# Swapping antibody side chains against an SCP2 domain-containing protein

The target was an SCP2 domain-containing protein: MGSSSFRSPQEFREVIDQIFGLMDGDEMGPQLRDADVPQRFEFEDLDLVVNVRAARPDEDGRYIVWEWTDDVDWEPKVRMEMSSETANKYFQGKENIAMAIARRRIKTGGDIKAALALIPVVKPVYARYVDLVEREYPHLKV

The starting antibody Fv, with heavy (HC) and light (LC) chains each numbered sequentially: VH: QVQLVQSGAEVKKPGASVKVSCKASGYTFTNHEIHWVRQAPGQGLEWMGYIDPDDGETKYNEKFRGKATMTSDTSASTAYMELSSLRSDDTAVYYCARPTMWDINFHYWGQGTTVTVSS VL: DIVMTQSPSTLSASVGDRVTITCKASQDVGFLYAWYQQKPGKAPKLLISDLVPRASGVPSRFSGSGSGTEFTLTISSLQPDDFATYFCQQSGGGRATFGQGTKLEIK

Structure prediction before any mutation:
């Protein structure tokens, strides 16, 4: 069994929802909305799928929207498939994303370069993730 | 900022060994692989392999398996590359190099260590 | 293993010229390629990485293009500081492979 440091798929969703919530703030949200790069993430070890997109003009107060579903009526520009452990390591600076792609720890499809171009925009997330893990999820520390 | 500082030039006789060091500073040493690249006189660049200081994992270009040994000392923030059973065609400049968090390509290079093997 | 073949091996050009260096991979490398500049006695310097926007401090006259098995480095208007050796690289499979190099010489 490929083990996960997450206690459950629900804990994973809880942590990732906080990360997307940070991205949906005034610091990062406007650039993410304007870039408009719809993405689909699959976490095979937990059997979870999340789809994220720019908020529509009628979704007031939001910059991005995400849904935990494997069924959306739109086509993502980018797909990424990875384990929850790879995601956890990535957000703690222990996983080089380019290396993970090259070595197939992250499987990708579509316009991956568009997604990678957003990394500078979301850089504040990494420190916040580490702080969150240290304070509330010490069992995830890598 | 990020620096990779290598040990000085070495002159060796055939059959000897040499250990080149690469001291890292300006970042958390265990967060990035250290790669080794050689350049023989008048020749191009040749990737030798890497070490991941976090867990000691190595990967070698098959040409250098059995010739090169890559290690690290996390307490000293230093990577090492040892060449055994030196021959005259091991004469080259040896570089250490490091990628970034989001790029596989080598953004940071050591200054190079010249190893000369002569009788 | 992927073989990277650069052309030409040597290129003579004048200040102000536009030059193009080509690299062919033996198989599809996608977007995992780069270009390096090396001056005599110095370590290589990354110029172009397909994965990230322009490397810090690289002049806009340097550009990369192509994908799959063929890609190019273009210098739009040569400056005196650009006479050096250039290497392409691919990094698929977590290992690096360099082209044999192109020496750019002043005419």
């Amino acid at each position: 069994m490929g083990s996960s440091s997450f206690r459950s798929p629900q804990e994973f969703r809880e942590v990732i929802d906080q990360i997307f919530g940070l991205m949906d703030g005034d610091e990062m949200g406007p650039q993410l909305r304007d870039a408009d790069v719809p993405q689909r993430f699959e976490f095979e070890d937990l059997d979870l799928v999340v789809n994220v997109r720019a908020a529509r003009p009628d979704e007031d107060g939001r910059y991005i929207v995400w849904e935990w579903t494997d069924d959306v009526d739109w086509e993502p520009k980018v797909r990424m498939e990875m384990s929850s452990e790879t995601a956890n390591k990535y957000f703690q600076g222990k996983e080089n994303i380019a290396m993970a792609i090259a070595r197939r720890r992250i499987k990708t499809g579509g316009d991956i370069k568009a997604a990678l171009a957003l990394i500078p925009v979301v850089k504040p997330v990494y420190a916040r993730y580490v702080d969150l893990v240290e304070r509330e999820y010490p069992h995830l520390k890598v | 900022q990020v620096q990779l500082v290598q040990s000085g030039a070495e002159v060796k006789k055939p059959g000897a060994s040499v250990k080149v060091s690469c001291k890292a500073s300006g970042y958390t040493f265990t967060n990035h692989e250290i790669h080794w690249v050689r350049q023989a006189p008048g020749q191009g660049l040749e990737w030798m392999g890497y070490i991941d200081p976090d867990d000691g994992e190595t990967k070698y270009n098959e040409k250098f398996r059995g010739k090169a040994t890559m290690t690290s000392d996390t307490s000293a923030s230093t990577a090492y590359m040892e060449l055994s059973s030196l021959r005259s065609d091991d004469t080259a400049v040896y570089y250490c190099a490091r990628p970034t968090m989001w790029d596989i390509n080598f953004h940071y290079w050591g200054q190079g260590t010249t190893v000369t093997v002569s009788s | 293993d992927i073989v990277m073949t650069q052309s030409p091996s040597t290129l003579s050009a004048s200040v102000g010229d536009r030059v193009t260096i080509t690299c062919k991979a033996s198989q599809d490398v996608g977007f995992l390629y780069a270009w390096y500049q090396q001056k005599p006695g110095k370590a290589p310097k990354l110029l172009i990485s397909d994965l990230v926007p322009r490397a810090s401090g690289v002049p806009s006259r340097f550009s990369g293009s192509g994908s799959g098995t063929e890609f190019t480095l273009t210098i739009s208007s040569l400056q005196p500081d650009d006479f050096a050796t250039y290497f392409c690289q691919q990094s698929g499979g977590g290992r690096a492979t360099f082209g044999q190099g192109t020496k750019l010489e002043i005419k």

All structures and outcomes here were computed by a prediction model, and none was checked by experiment.

## 1. LC Leu32Trp

LC Leu32, in CDR-L1, rested against target Ala102. Following its swap to tryptophan, the target was predicted to be bound better than by the starting design, making this the baseline. The indole reached target Ala98 and Ile101 as well as Ala102. Covering more of this nonpolar helix face probably outweighed the packing lost between LC Asp50 and target Lys113.

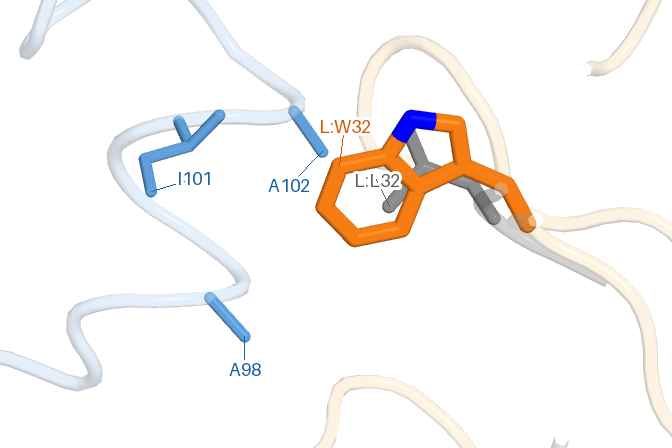
LC Leu32Trp, with the old side chain in gray, the new in orange, and target Ala98, Ile101 and Ala102 in blue. In every panel, a dashed line is a polar contact in that particular model; the text follows the consensus of the predictions, so the two can differ.

## 2. HC Trp102His

HC Trp102, in CDR-H3, leaned on target Ile119. Histidine left the antibody an equally good binder in the model, or nearly so, and the baseline kept tryptophan. The smaller ring still met Ile119, suggesting that this contact did not need a full indole.

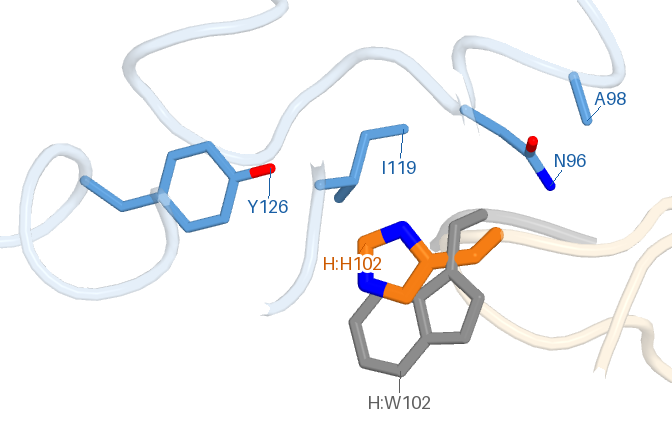
HC Trp102His beside target Asn96, Ala98, Ile119 and Tyr126.

## 3. HC Asp103Thr

HC Asp103, in CDR-H3, hydrogen-bonded through its backbone to target Asn96. With threonine there, predicted binding went down sharply, and the swap was dropped. The model found no reliable placement for the antibody, so new contacts could not be read. The aspartate side chain may have helped hold the loop in its binding shape.

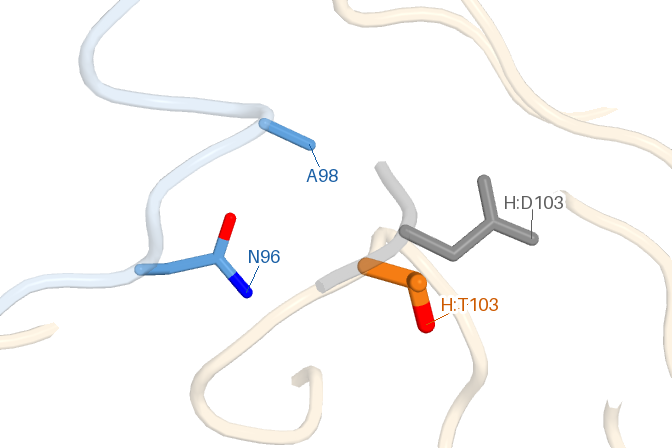
HC Asp103Thr with target Asn96 and Ala98.

## 4. LC Gly93Glu

LC Gly93, in CDR-L3, shared a backbone-to-backbone hydrogen bond with target Ala102. The computation for glutamate gave essentially unaltered binding, so glycine stayed. Glutamate lost that bond and only grazed target Ala102 and Arg103. Its charge formed no salt bridge despite the nearby arginine, which may be why it added nothing.

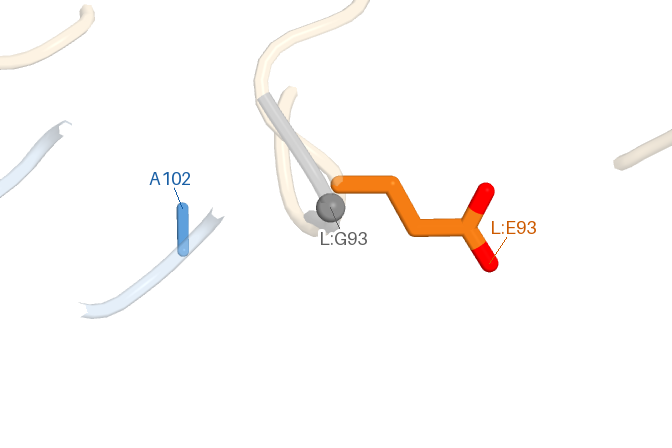
LC Gly93Glu next to target Ala102.

## 5. HC Tyr50Gln, HC Asp54Tyr and LC Gly93Trp

In CDR-H2, HC Tyr50 lay against target Arg103 and hydrogen-bonded to it, while HC Asp54 formed a salt bridge with target Lys94. LC Gly93 had its backbone bond to target Ala102. Swapping them to glutamine, tyrosine and tryptophan placed predicted binding far below the baseline, and none was kept.

No trustworthy complex emerged. Removing an aromatic ring, breaking a charge pair or adding bulk at a glycine could each have hurt, but their effects could not be separated.

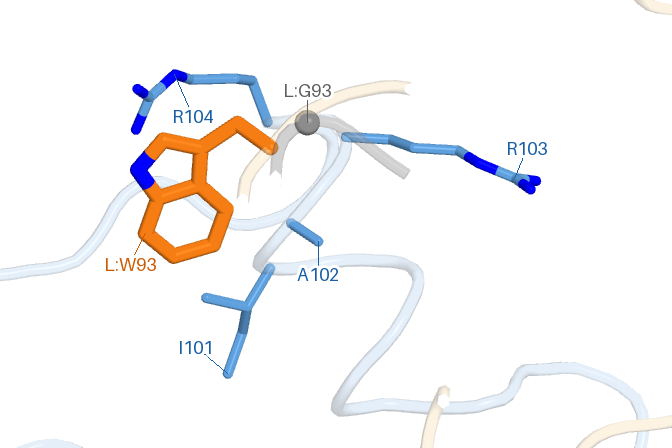
LC Gly93Trp laid onto the earlier design's pose, with target Ile101, Ala102, Arg103 and Arg104.

## 6. HC Thr100Asp

HC Thr100, in CDR-H3, made a backbone hydrogen bond to target Asn96. After the swap to aspartate, the target was expected to be bound more tightly, and this became the baseline.

The bond persisted and the HC Met101 backbone gained one to the same asparagine, although LC Gly93 lost its bond to target Ala102. The new side chain made no direct contact, so it may have adjusted the loop or complemented the site's positive charge from a distance.

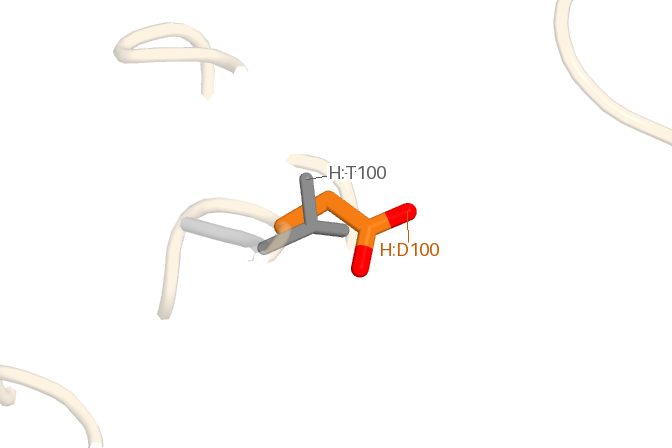
HC Thr100Asp, with no target residue close enough to be drawn.

## 7. HC Glu33Asp

HC Glu33, in CDR-H1, formed a salt bridge with target Arg103. Shortening it to aspartate left a much weaker predicted binder, and glutamate was retained. The bridge was still present, so the contacts did not explain the drop. Possibly glutamate's extra methylene allowed a better pairing geometry.

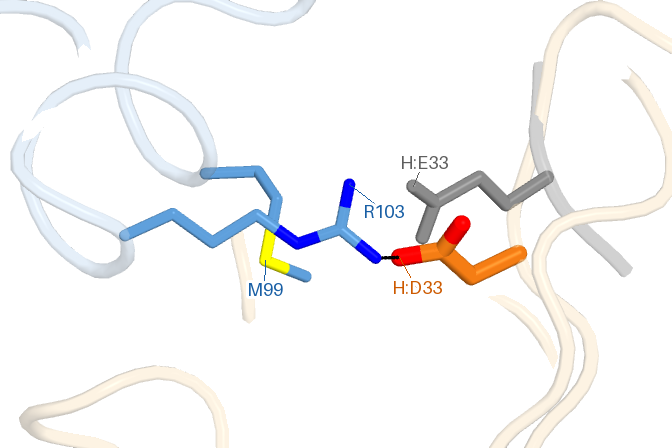
HC Glu33Asp with target Met99 and Arg103.

## 8. HC Asp103Glu

This step lengthened HC Asp103, whose backbone bonded to target Asn96, to glutamate. Modelled binding went down, and the baseline stood. Both the charge and the backbone bond survived, leaving no clear cause among the contacts. Together with the threonine result, this suggested that the loop favored a short acidic side chain here.

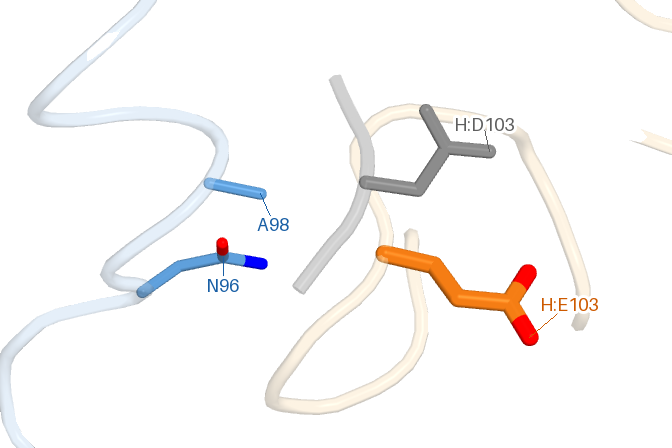
HC Asp103Glu near target Asn96 and Ala98.

## 9. HC Asp100Arg

HC Asp100, another backbone partner of target Asn96, had its charge reversed with arginine. The computed result was weaker binding, so aspartate remained. The backbone bond held, and HC Met101 gained contact with target Tyr90. The cause may instead have been electrostatic: against a site bearing lysines and arginines, aspartate had outperformed both a neutral and a positive residue.

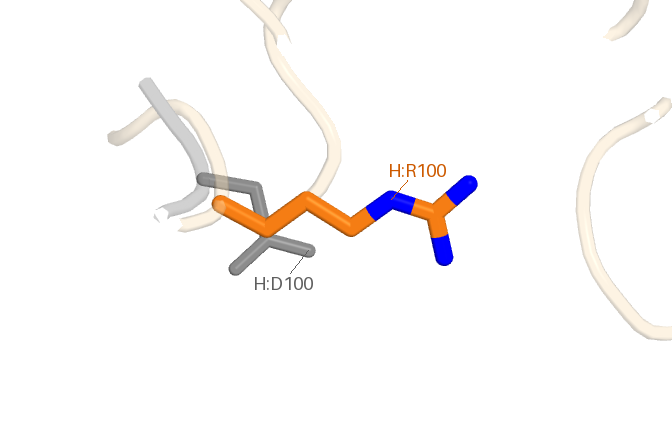
HC Asp100Arg, with no target residue near enough to show.

## 10. HC Glu33Arg

HC Glu33, the salt-bridge partner of target Arg103, was itself swapped to arginine. The prediction put this variant far below the baseline, and it was discarded. Its position on the target was uncertain. Repulsion between the arginines was plausible, and since aspartate had also fared badly, both charge and length appeared to matter.

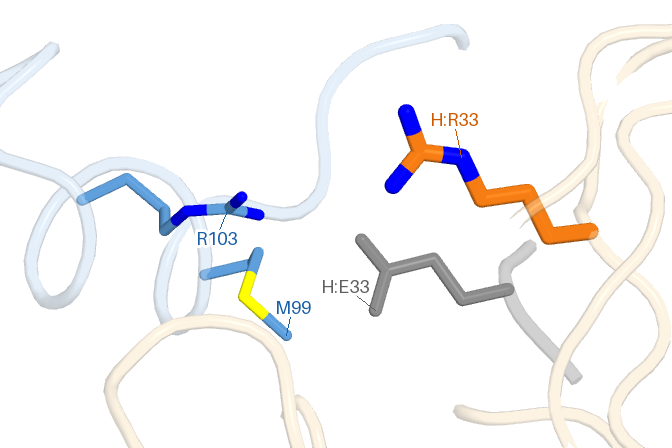
HC Glu33Arg with target Met99 and Arg103.

## 11. HC Trp102His

HC Trp102, now lying against target Ile119 and Lys123, was again swapped to histidine. Following this swap, the target was predicted to be bound better, and histidine joined the baseline.

It nestled against target Tyr90, Asn96, Ile97 and Ile119. Its backbone hydrogen-bonded to Asn96, as HC Met101 lost its own bond there, and its ring hydrogen-bonded to the Ile97 backbone. A compact, polar ring apparently suited this partly polar spot. Only HC Thr100Asp distinguished this background from that of step 2, so the benefit seemed to depend on that nearby swap.

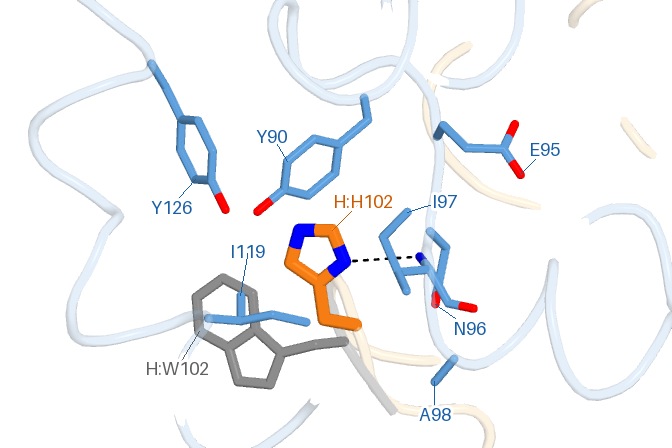
HC Trp102His among target residues including Tyr90, Asn96, Ile97 and Ile119.

## 12. LC Ala96Tyr

LC Ala96, in CDR-L3, had no lasting contact with the target. Tyrosine left the antibody about as good a predicted binder as before, and the baseline was unchanged. The ring just brushed target Met99. HC Asp54 regained a salt bridge to target Lys94, while HC Met101 and His102 lost contacts with target Asn96, changes that may have cancelled out.

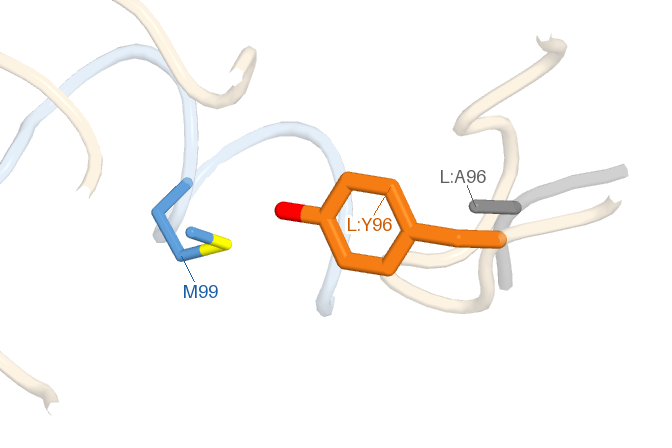
LC Ala96Tyr beside target Met99.

## 13. HC His102Gln

HC His102 touched target Tyr90, Asn96, Ile97 and Ile119, with hydrogen bonds to Asn96 and Ile97. With glutamine in its place, predicted binding fell, and histidine stayed. Glutamine kept only the Ile119 contact, and HC Met101 no longer pressed against target Asn96. Polarity alone seemed insufficient, perhaps because a rigid ring both fills space and aims its hydrogen bond.

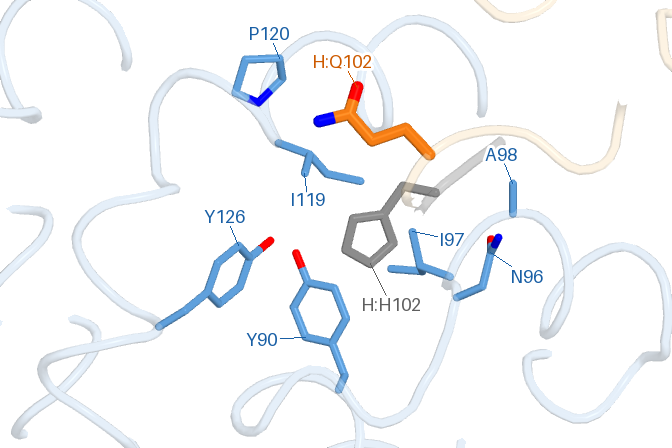
HC His102Gln with target residues including Tyr90, Asn96, Ile97 and Ile119.

## 14. HC Thr28Gln, HC Tyr50Trp and HC Asp103Thr

HC Thr28, in CDR-H1, skimmed target Lys94, HC Tyr50 held target Arg103 by packing and a hydrogen bond, and the HC Asp103 backbone bonded to target Asn96. With glutamine, tryptophan and threonine in these places, computed binding ranked far below the baseline, and all were set aside.

The antibody shifted on the target. HC Gln28 found no stable partner, HC Trp50 lay against target Met99 and Arg103 without the hydrogen bond, and HC Thr103 kept its backbone bond. New salt bridges joined HC Glu33 to target Arg105 and HC Asp52 to target Arg103, but HC Asn31 lost target Lys94, and HC Met101 and His102 lost contacts with target Asn96. HC Asp103Thr, damaging alone in step 3, probably contributed.

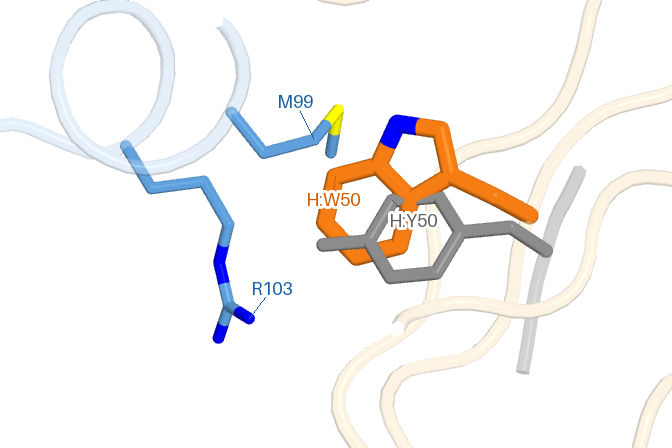
HC Tyr50Trp with target Met99 and Arg103.

## 15. HC Ile104Val, LC Gly92Asp and LC Ala96Tyr

HC Ile104, in CDR-H3, sat against target Ala98 and Met99, while LC Gly92 and Ala96, in CDR-L3, had no consistent target partners. Following swaps to valine, aspartate and tyrosine, the target was predicted to be bound better than by the baseline, and all three were kept.

HC Val104 preserved the packing, LC Asp92 formed a salt bridge with target Arg104, and LC Tyr96 lightly touched target Met99. HC Asp54 again paired with target Lys94, and LC Gly93 recovered its bond to target Ala102. The new charge pair was an appealing explanation, as tyrosine alone had made little difference, but no variant isolated it.

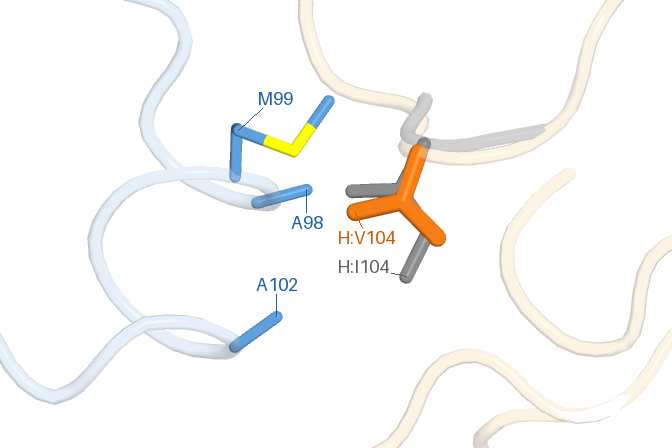
HC Ile104Val with target Ala98, Met99 and Ala102.

## What this target wants from a binder

The best design came from step 15, with predicted binding far better than the start's. It carried HC Thr100Asp, Trp102His and Ile104Val, and LC Leu32Trp, Gly92Asp and Ala96Tyr.

Its sequence: VH: QVQLVQSGAEVKKPGASVKVSCKASGYTFTNHEIHWVRQAPGQGLEWMGYIDPDDGETKYNEKFRGKATMTSDTSASTAYMELSSLRSDDTAVYYCARPDMHDVNFHYWGQGTTVTVSS VL: DIVMTQSPSTLSASVGDRVTITCKASQDVGFWYAWYQQKPGKAPKLLISDLVPRASGVPSRFSGSGSGTEFTLTISSLQPDDFATYFCQQSDGGRYTFGQGTKLEIK

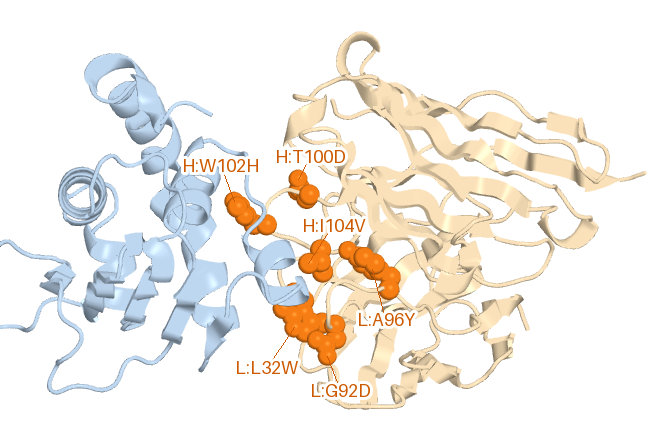
The whole final complex, with the target in pale blue, the antibody in pale orange and side chains that differ from the start as orange spheres.

The predictions favored a CDR-H3 that gripped target Asn96 with its backbone, with aspartates at HC 100 and 103 and a histidine at HC 102 reaching the target Ile97 backbone. Nonpolar side chains suited the adjoining helix: a broad ring at LC 32 over target Ile101 and Ala102, and an aliphatic residue at HC 104 against target Ala98 and Met99.

The target's positive residues were met by acids. HC Glu33 paired with target Arg103, supported by HC Tyr50, and tolerated neither swap tried. HC Asp54, LC Asp92 and LC Asp50 paired with target Lys94, Arg104 and Lys113 respectively, though none was tested alone.

The predictions argued against shortening or reversing the acid at HC 33, replacing HC Asp103, and placing arginine at HC 100 or glutamine at HC 102. They also suggested caution at HC Tyr50, which was replaced only in combinations, both of which fared very poorly.